The target was a CULT domain-containing protein from Desulfolutivibrio: MVRFDDAAPPRGKSRVVFSRASQQDRDANDPFILCAVCRRRITTRDMAVARSGAHRHVFCNPAGMVFRIGLYRHAPGCLTLEPPSAEFTWFPGHAWRVACCRGCGTHLGWHFAADSAEAFFGIILDRVIEEPDFGS

The starting design was a 70-residue minibinder: QRRRRISRRELERLADQLALRGAGGRARIDDDDESDDAIRRLRRAFSAEDRRRYYRFIRRLARRILRRAQ

A model of the two together, with the target as the first chain:
Amino acid sequence: MVRFDDAAPPRGKSRVVFSRASQQDRDANDPFILCAVCRRRITTRDMAVARSGAHRHVFCNPAGMVFRIGLYRHAPGCLTLEPPSAEFTWFPGHAWRVACCRGCGTHLGWHFAADSAEAFFGIILDRVIEEPDFGS
Amino acid sequence: QRRRRISRRELERLADQLALRGAGGRARIDDDDESDDAIRRLRRAFSAEDRRRYYRFIRRLARRILRRAQ
Repeated sequence: MVRFDDAAPPRGKSRVVFSRASQQDRDANDPFILCAVCRRRITTRDMAVARSGAHRHVFCNPAGMVFRIGLYRHAPGCLTLEPPSAEFTWFPGHAWRVACCRGCGTHLGWHFAADSAEAFFGIILDRVIEEPDFGS
Repeated sequence: QRRRRISRRELERLADQLALRGAGGRARIDDDDESDDAIRRLRRAFSAEDRRRYYRFIRRLARRILRRAQ
């Protein structure tokens, strides 16, 4: 699995992600975020959001797995496993579902949903690749 | 017909995979500190009892997932 994170902070600021998506050509200049294994389009940079104070989070589960995730409002390239579970959740009030790549089944993260807040995806950053932003 | 077809082997396989993939536990780093020390602290945040509760929960969730797939 290729690690793509070069420590540049995600552009979670509204001007970088949200203002461009709402104001101009968000499709032409909005880099895709791709599955690192099969290159299926998972989401776009425009979909990046912050929850609990950050776009990026590092969590460990009790099995000892450490995940660095970025949060996205929507991830249409993922398929989620039903049913959701609210137990042991990293985001209080949110139930989680495992999310996998629709193209190859790679575990890419989770869907988090709550009754009183918008749902979001946590995407494991070293399992995706961001397209370069130079029109490649 | 196919009302409940959860074999023990299927359940164990899914539970093993799901345990590695659960979004649970309260161990997190609040910033970008991914040093070896920070990662080791994360892993030590769970007691043996926390792990037992987690694996019990994972098996229950695996059963639910398999039942809904029927």

The site comprised the target's R56–C60 strand, the adjoining N61–G64 turn, and an aromatic cluster of F88, W90, W96 and W110. The loop after the binder's first helix crossed this cluster and paired with the strand. The second helix covered target V66, and the third ran from target P62 toward P83. All structures and changes in binding reported here were predicted, not measured. Each design was made from the best so far, called the reference, and its mutations were kept only if it improved on that reference.

The first design was G25D/A27G/Y54W. Loop residues G25 and A27 had formed backbone hydrogen bonds with target F88 and C60, respectively, while Y54 in the third helix lay against target P62 and F88. The mutations pushed predicted binding sharply downward. No reliable complex emerged, so contacts could not explain the loss.

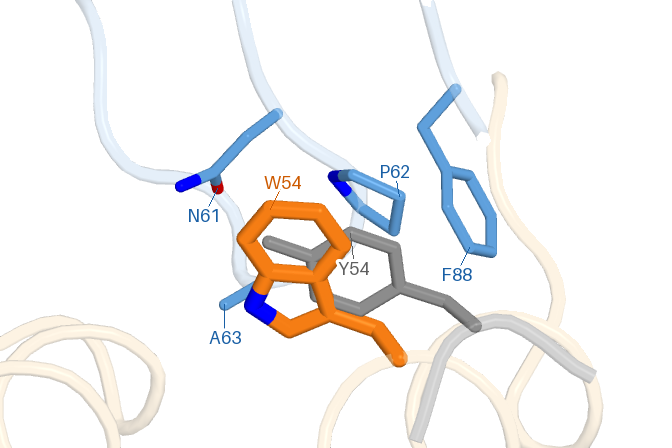
Y54W is shown near target P62 and F88, with the old side chain gray, the new one orange and target residues blue. Dashes in these pictures mark polar contacts in a single prediction; a bond that most other predictions lack is treated as absent in the text.

A23P/D31P/F46Y altered three loop positions. A23 had nestled among the target's tryptophans, D31 had no lasting partner, and F46 had covered target C60, N61 and P62. Predicted engagement of the target intensified, and this design became the reference. P23 stayed against target W90 and W96 despite losing a backbone hydrogen bond, P31 reached target R56, H57 and V58, and Y46 hydrogen-bonded to the target's C60 backbone. The prolines may have stiffened the loop while the hydroxyl added an anchor, but their contributions could not be separated.

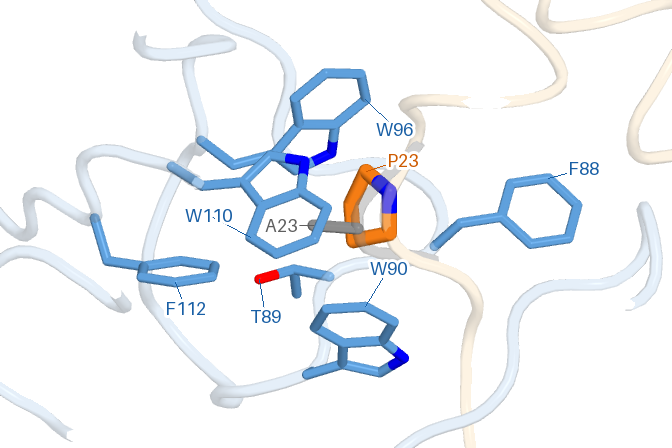
A23P is shown among target W90, W96 and W110.

In G25A/P31G/R60Q, the residues replaced had met target F88, the R56–V58 stretch and E87, respectively. The variant was predicted to bind less strongly than the reference. A25 only grazed the target, G31 lost the strand contacts, and Q60 lost the third helix's salt bridge to target E87. Reduced packing and greater flexibility at position 31 were plausible causes.

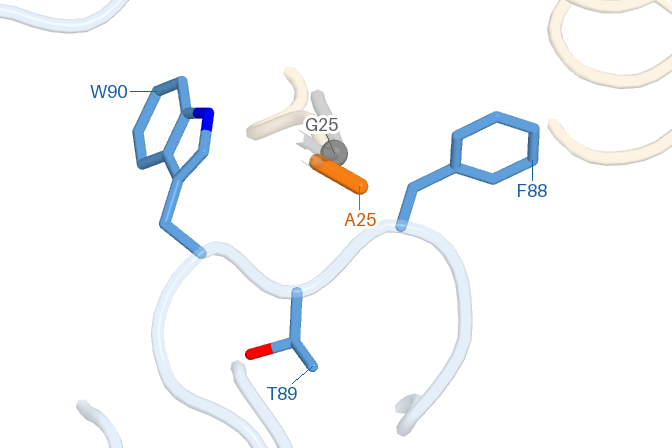
G25A is shown beside target F88, T89 and W90.

G24H/F57Y/R68K came next. G24 had bonded to the target's F88 backbone; in the third helix, F57 had touched target S85, E87, F88 and W96, and binder R68 had touched target P83. Predicted binding went essentially nowhere. H24 added packing against target P62 and F88, Y57 traded its aromatic neighbors for a hydrogen bond to target S85, and K68 made little contact. Gains and losses may have canceled.

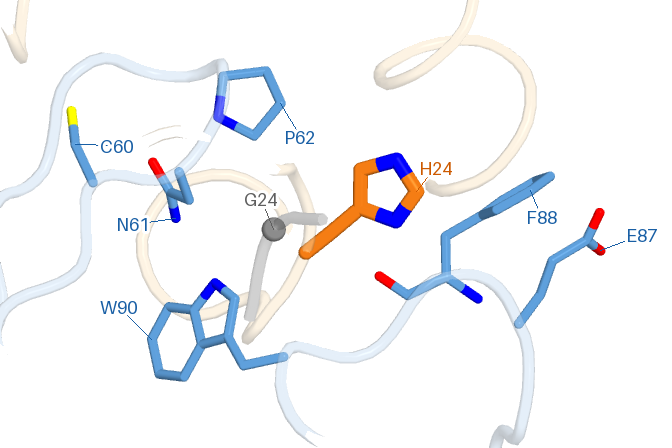
G24H is shown near target P62, F88 and W90.

P23R/I29A/Y46W changed loop residues that had rested on the target's tryptophans, V58 and C60–P62 stretch, respectively. Modeled engagement waned greatly, and the binder could not be placed with confidence. Arginine may have suited the aromatic cluster poorly, although the smaller A29 or bulkier W46 could also have been responsible.

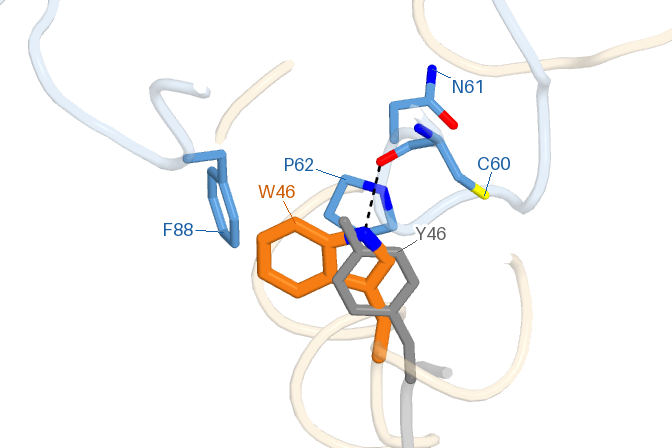
Y46W is shown beside target C60, N61 and P62.

In R21E/A27W/R28V, R21 at the end of the first helix had touched target H107, A27 had paired with target C60, and R28 had lain on target F59. The variant was expected to bind far less strongly than the reference. E21 and V28 kept their packing partners, but W27 lost the backbone bond, suggesting that its bulk disturbed the pairing with the strand.

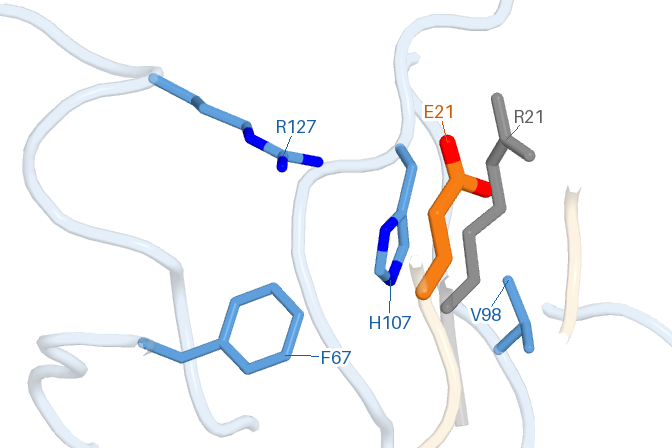
R21E is shown near target V98 and H107.

R28F/I29M/Y54F replaced side chains resting on target F59, V58 and the P62 and F88 pair, respectively. The mutations moved computed binding downward. All three kept those partners, although F28 lacked arginine's hydrogen bond to the target's W90 backbone. The contacts offered no clear explanation.

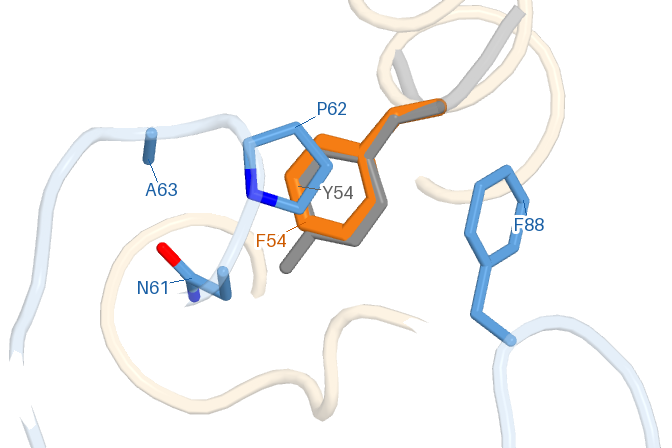
Y54F is shown with target P62 and F88.

G25D/P31V/E34V altered loop residues that had bonded to target F88, covered target R56–V58 and formed a salt bridge with target R68, respectively. Predicted engagement fell steeply. V31 preserved proline's contacts, whereas D25 touched target F88 without the backbone bond and V34 lost the bridge. The charge introduced at 25 or removed at 34 was therefore the likelier cause.

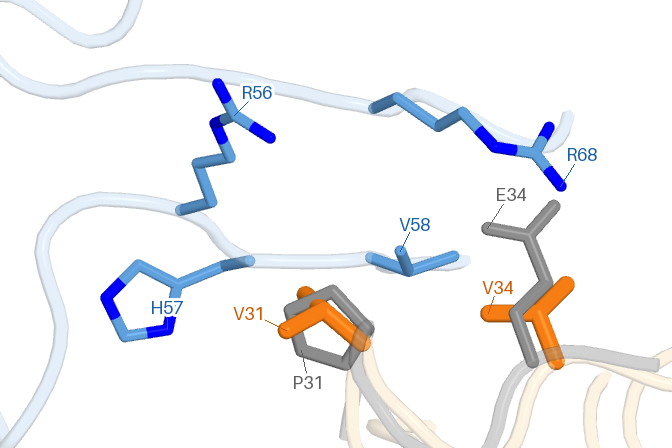
P31V and E34V are shown with target R56, H57, V58 and R68.

In G25H/R51K/Y55W, G25 had paired with target F88, while in the third helix R51 had bonded to the target's P62 backbone and Y55 had touched target A63. The variant was predicted to bind much more weakly than the reference. H25 leaned on target F88, but K51 and W55 largely left the target's turn, which may have contributed to the loss.

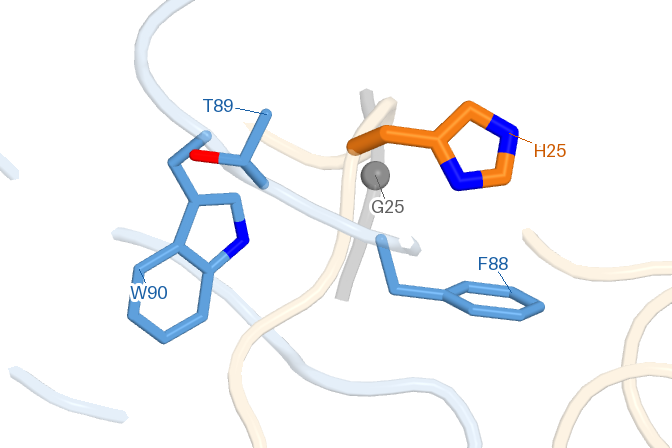
G25H is shown beside target F88, T89 and W90.

P23D/Y54I/R60K replaced the proline on target W90 and W96, the tyrosine on target P62 and F88, and the arginine paired with target E87. It drove predicted binding far downward, leaving no dependable model of the complex. Burying a carboxylate among tryptophans is generally costly, and losing the ring at 54 may have added to the cost.

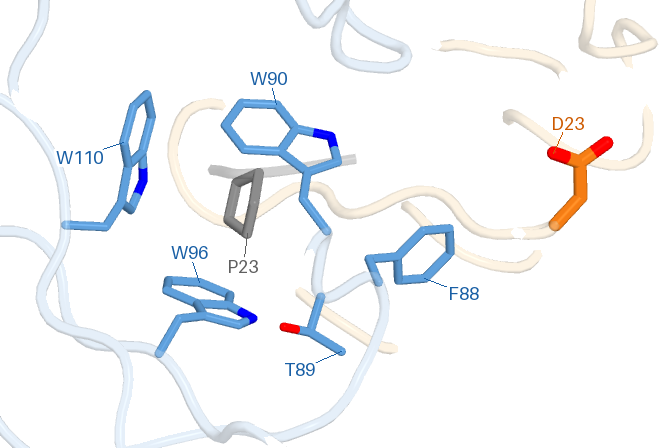
P23D, laid onto the reference's pose, is shown among target W90, W96 and W110.

In P31A/R51V/R68K, the original residues had contacted target R56–V58, P62 and P83, respectively. Computed engagement waned. A31 reached only target R56, V51 scarcely met target P62, and K68 shifted to target E82. The smaller side chains at 31 and 51 probably covered the strand and turn less well.

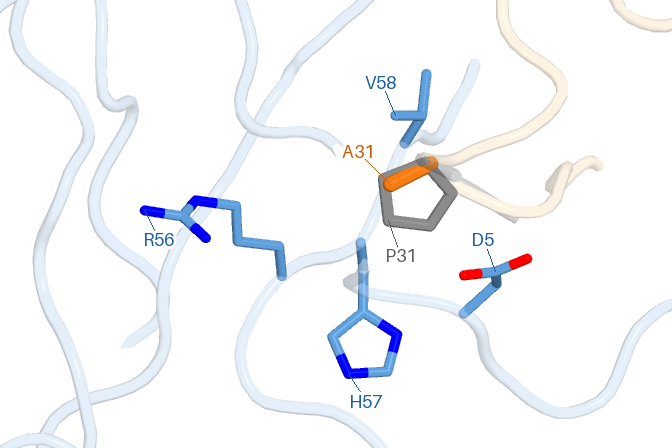
P31A is shown beside target R56, H57 and V58.

G22N/R51F/L61V changed a loop glycine whose backbone had bonded to target N61, the arginine on target P62, and a third-helix leucine on target P83 and W96. The variant was expected to bind far less strongly than the reference. No trustworthy arrangement was found, so crowding by N22 near the target's tryptophans remained a conjecture.

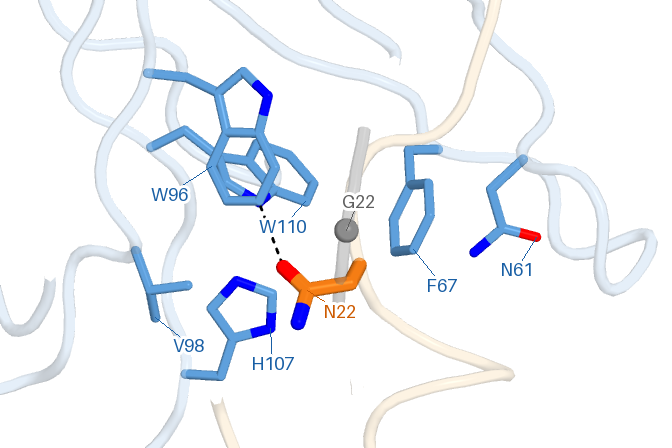
G22N is shown near target N61, W96 and W110.

In R21L/E34Y/Y46R, R21 had touched target H107, E34 had paired with target R68, and Y46 had bonded to target C60. The mutations pushed modeled binding sharply downward. L21 retained its contacts, Y34 replaced the salt bridge with packing, and R46 left target C60 and N61 to lie on P62 and G64. Losing either the bridge or the ring at 46 could have accounted for this.

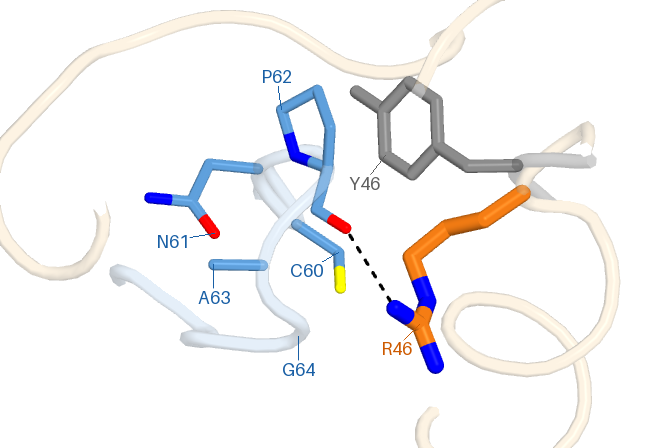
Y46R is shown along target C60 through G64.

A27L/P31E/R64K replaced residues that had met target C60, R56–V58 and P83, respectively. Predicted engagement weakened greatly. K64 kept its contact, and E31 formed a salt bridge with target R56 but left H57 and V58. Like tryptophan before it, L27 lost the backbone bond to target C60, again suggesting little room at this position.

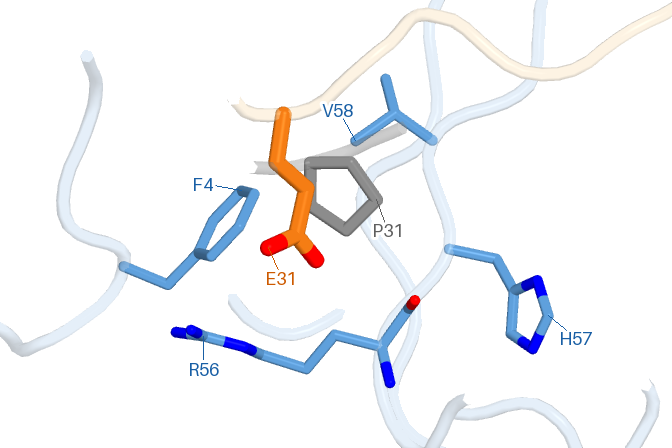
P31E is shown beside target R56, H57 and V58.

In G22A/P31V/F57A, G22 had bonded to target N61, P31 had covered the strand, and F57 had spanned target S85, E87, F88 and W96. The variant was predicted to bind about as strongly as the reference. A22 kept its bond and reached target W96, V31 maintained the strand contacts, and A57 retained only target E87 and F88. A gain at 22 may have offset a loss at 57.

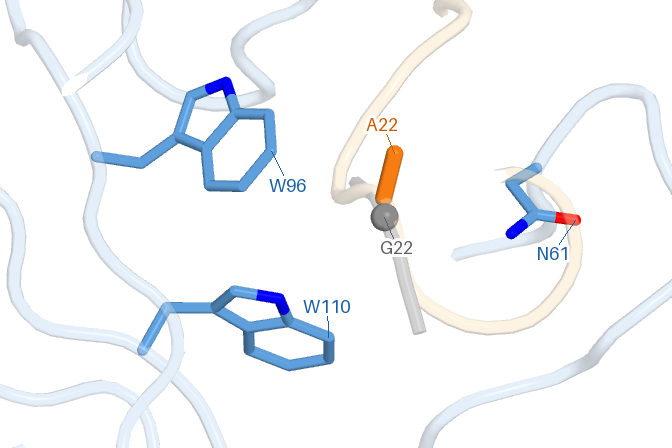
G22A is shown with target N61, W96 and W110.

G25N/R60Q/R68P altered residues that had contacted target F88, E87 and P83, respectively. It left predicted binding basically where it was. Q60 and P68 made no lasting contact, so the interactions they replaced appeared dispensable. N25 lost its backbone bond, but binder G24 and R26 gained bonds to target W90, perhaps in compensation.

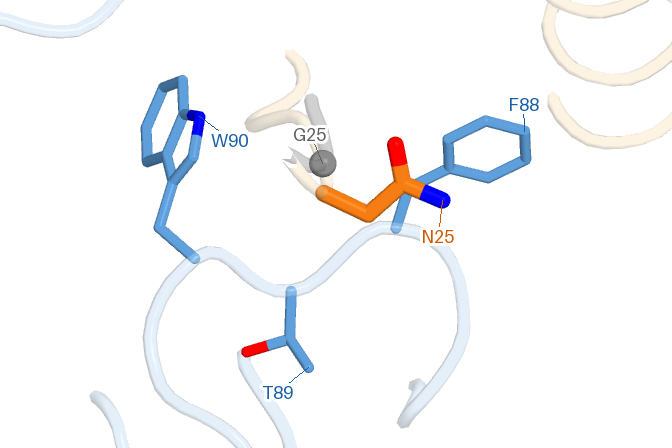
G25N is shown beside target F88, T89 and W90.

In I39L/Y54E/L61F, I39 in the second helix had rested on target V66, Y54 on target P62 and F88, and L61 on target P83 and W96. Computed engagement dropped steeply, with no convincing bound structure. Glutamate probably suited the nonpolar surface beneath position 54 poorly, though the other mutations could not be excluded.

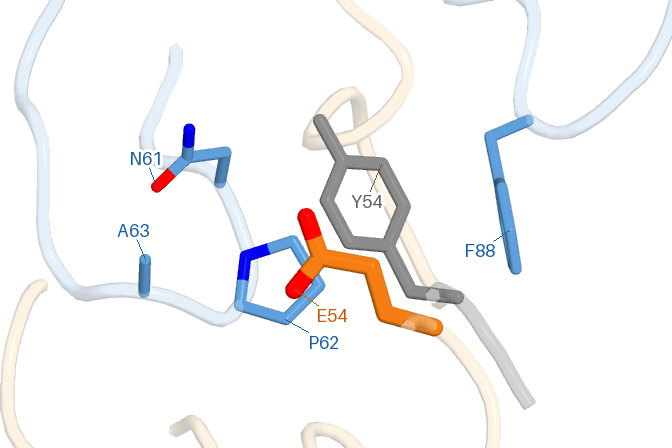
Y54E is shown near target P62 and F88.

R21M/G22A/R51Y changed residues that had touched target H107, bonded to target N61 and bonded to target P62, respectively. The variant was predicted to bind more strongly than the reference, and replaced it. M21 added a hydrogen bond from its backbone to target H107, A22 again reached target W96, and Y51 lay across target P62 and A63. Better nonpolar packing was a likely reason, although no single mutation could be credited.

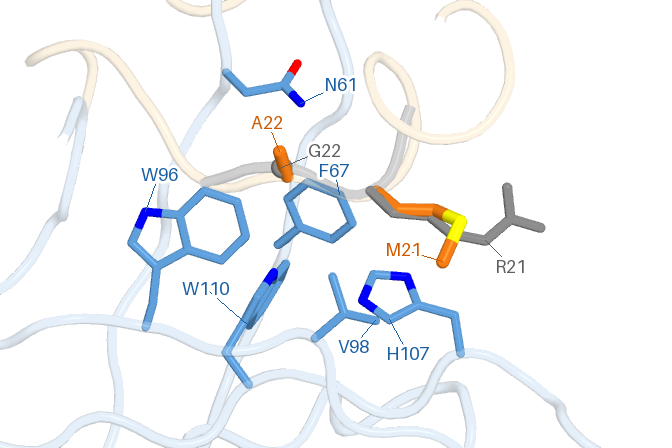
R21M and G22A are shown with target N61, W96, H107 and W110.

A27G/E34D/Y54W was made on this new reference, where A27 paired with target C60, E34 with target R68, and Y54 touched target N61, P62 and F88. Predicted binding hardly moved. G27 kept the backbone bond, D34 the salt bridge and W54 the aromatic packing. This tolerance pointed to G25D as the liability in the first design, although the surrounding sequence differed.

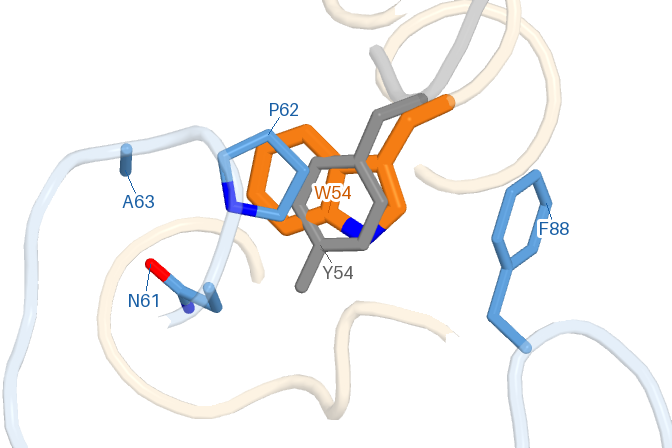
Y54W is shown with target N61, P62, A63 and F88.

The best design carried R21M/G22A/A23P/D31P/F46Y/R51Y and was predicted to bind far better than the starting design: QRRRRISRRELERLADQLALMAPGGRARIDPDDESDDAIRRLRRAYSAEDYRRYYRFIRRLARRILRRAQ

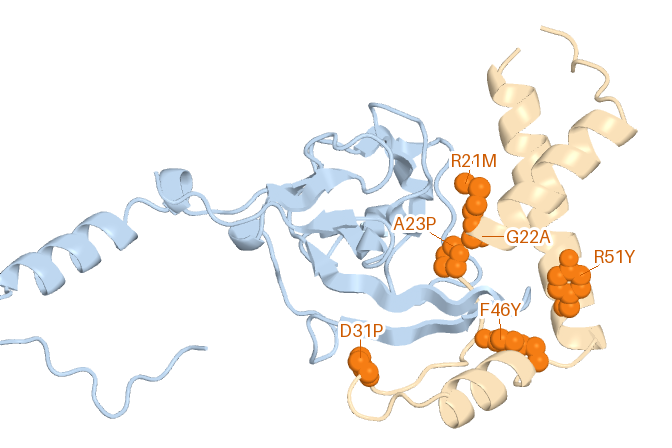
The final complex is shown with the target pale blue, the binder pale orange and side chains that differ from the start as orange spheres.

Overall, the predictions favored a binder loop fitted closely to the target's aromatic cluster and strand, though each preference was inferred from combined mutations. That meant methionine at 21, compact nonpolar residues such as A22 and P23, alanine or glycine at 27 to preserve backbone pairing alongside I29, and proline or valine at 31. Around the target's turn they favored tyrosine at binder positions 46 and 51 and tyrosine or tryptophan at 54. An acidic residue at 34 complemented target R68, whereas the binder's arginines at 60 and 68 seemed replaceable.

The changes to avoid were charge at 23, bulk at 27, glycine, alanine or glutamate at 31, and loss of the acid at 34 or the rings at 46 and 54. At 25, glycine was the safest choice and asparagine was tolerated, while alanine, aspartate and histidine appeared only in designs with weaker predicted binding.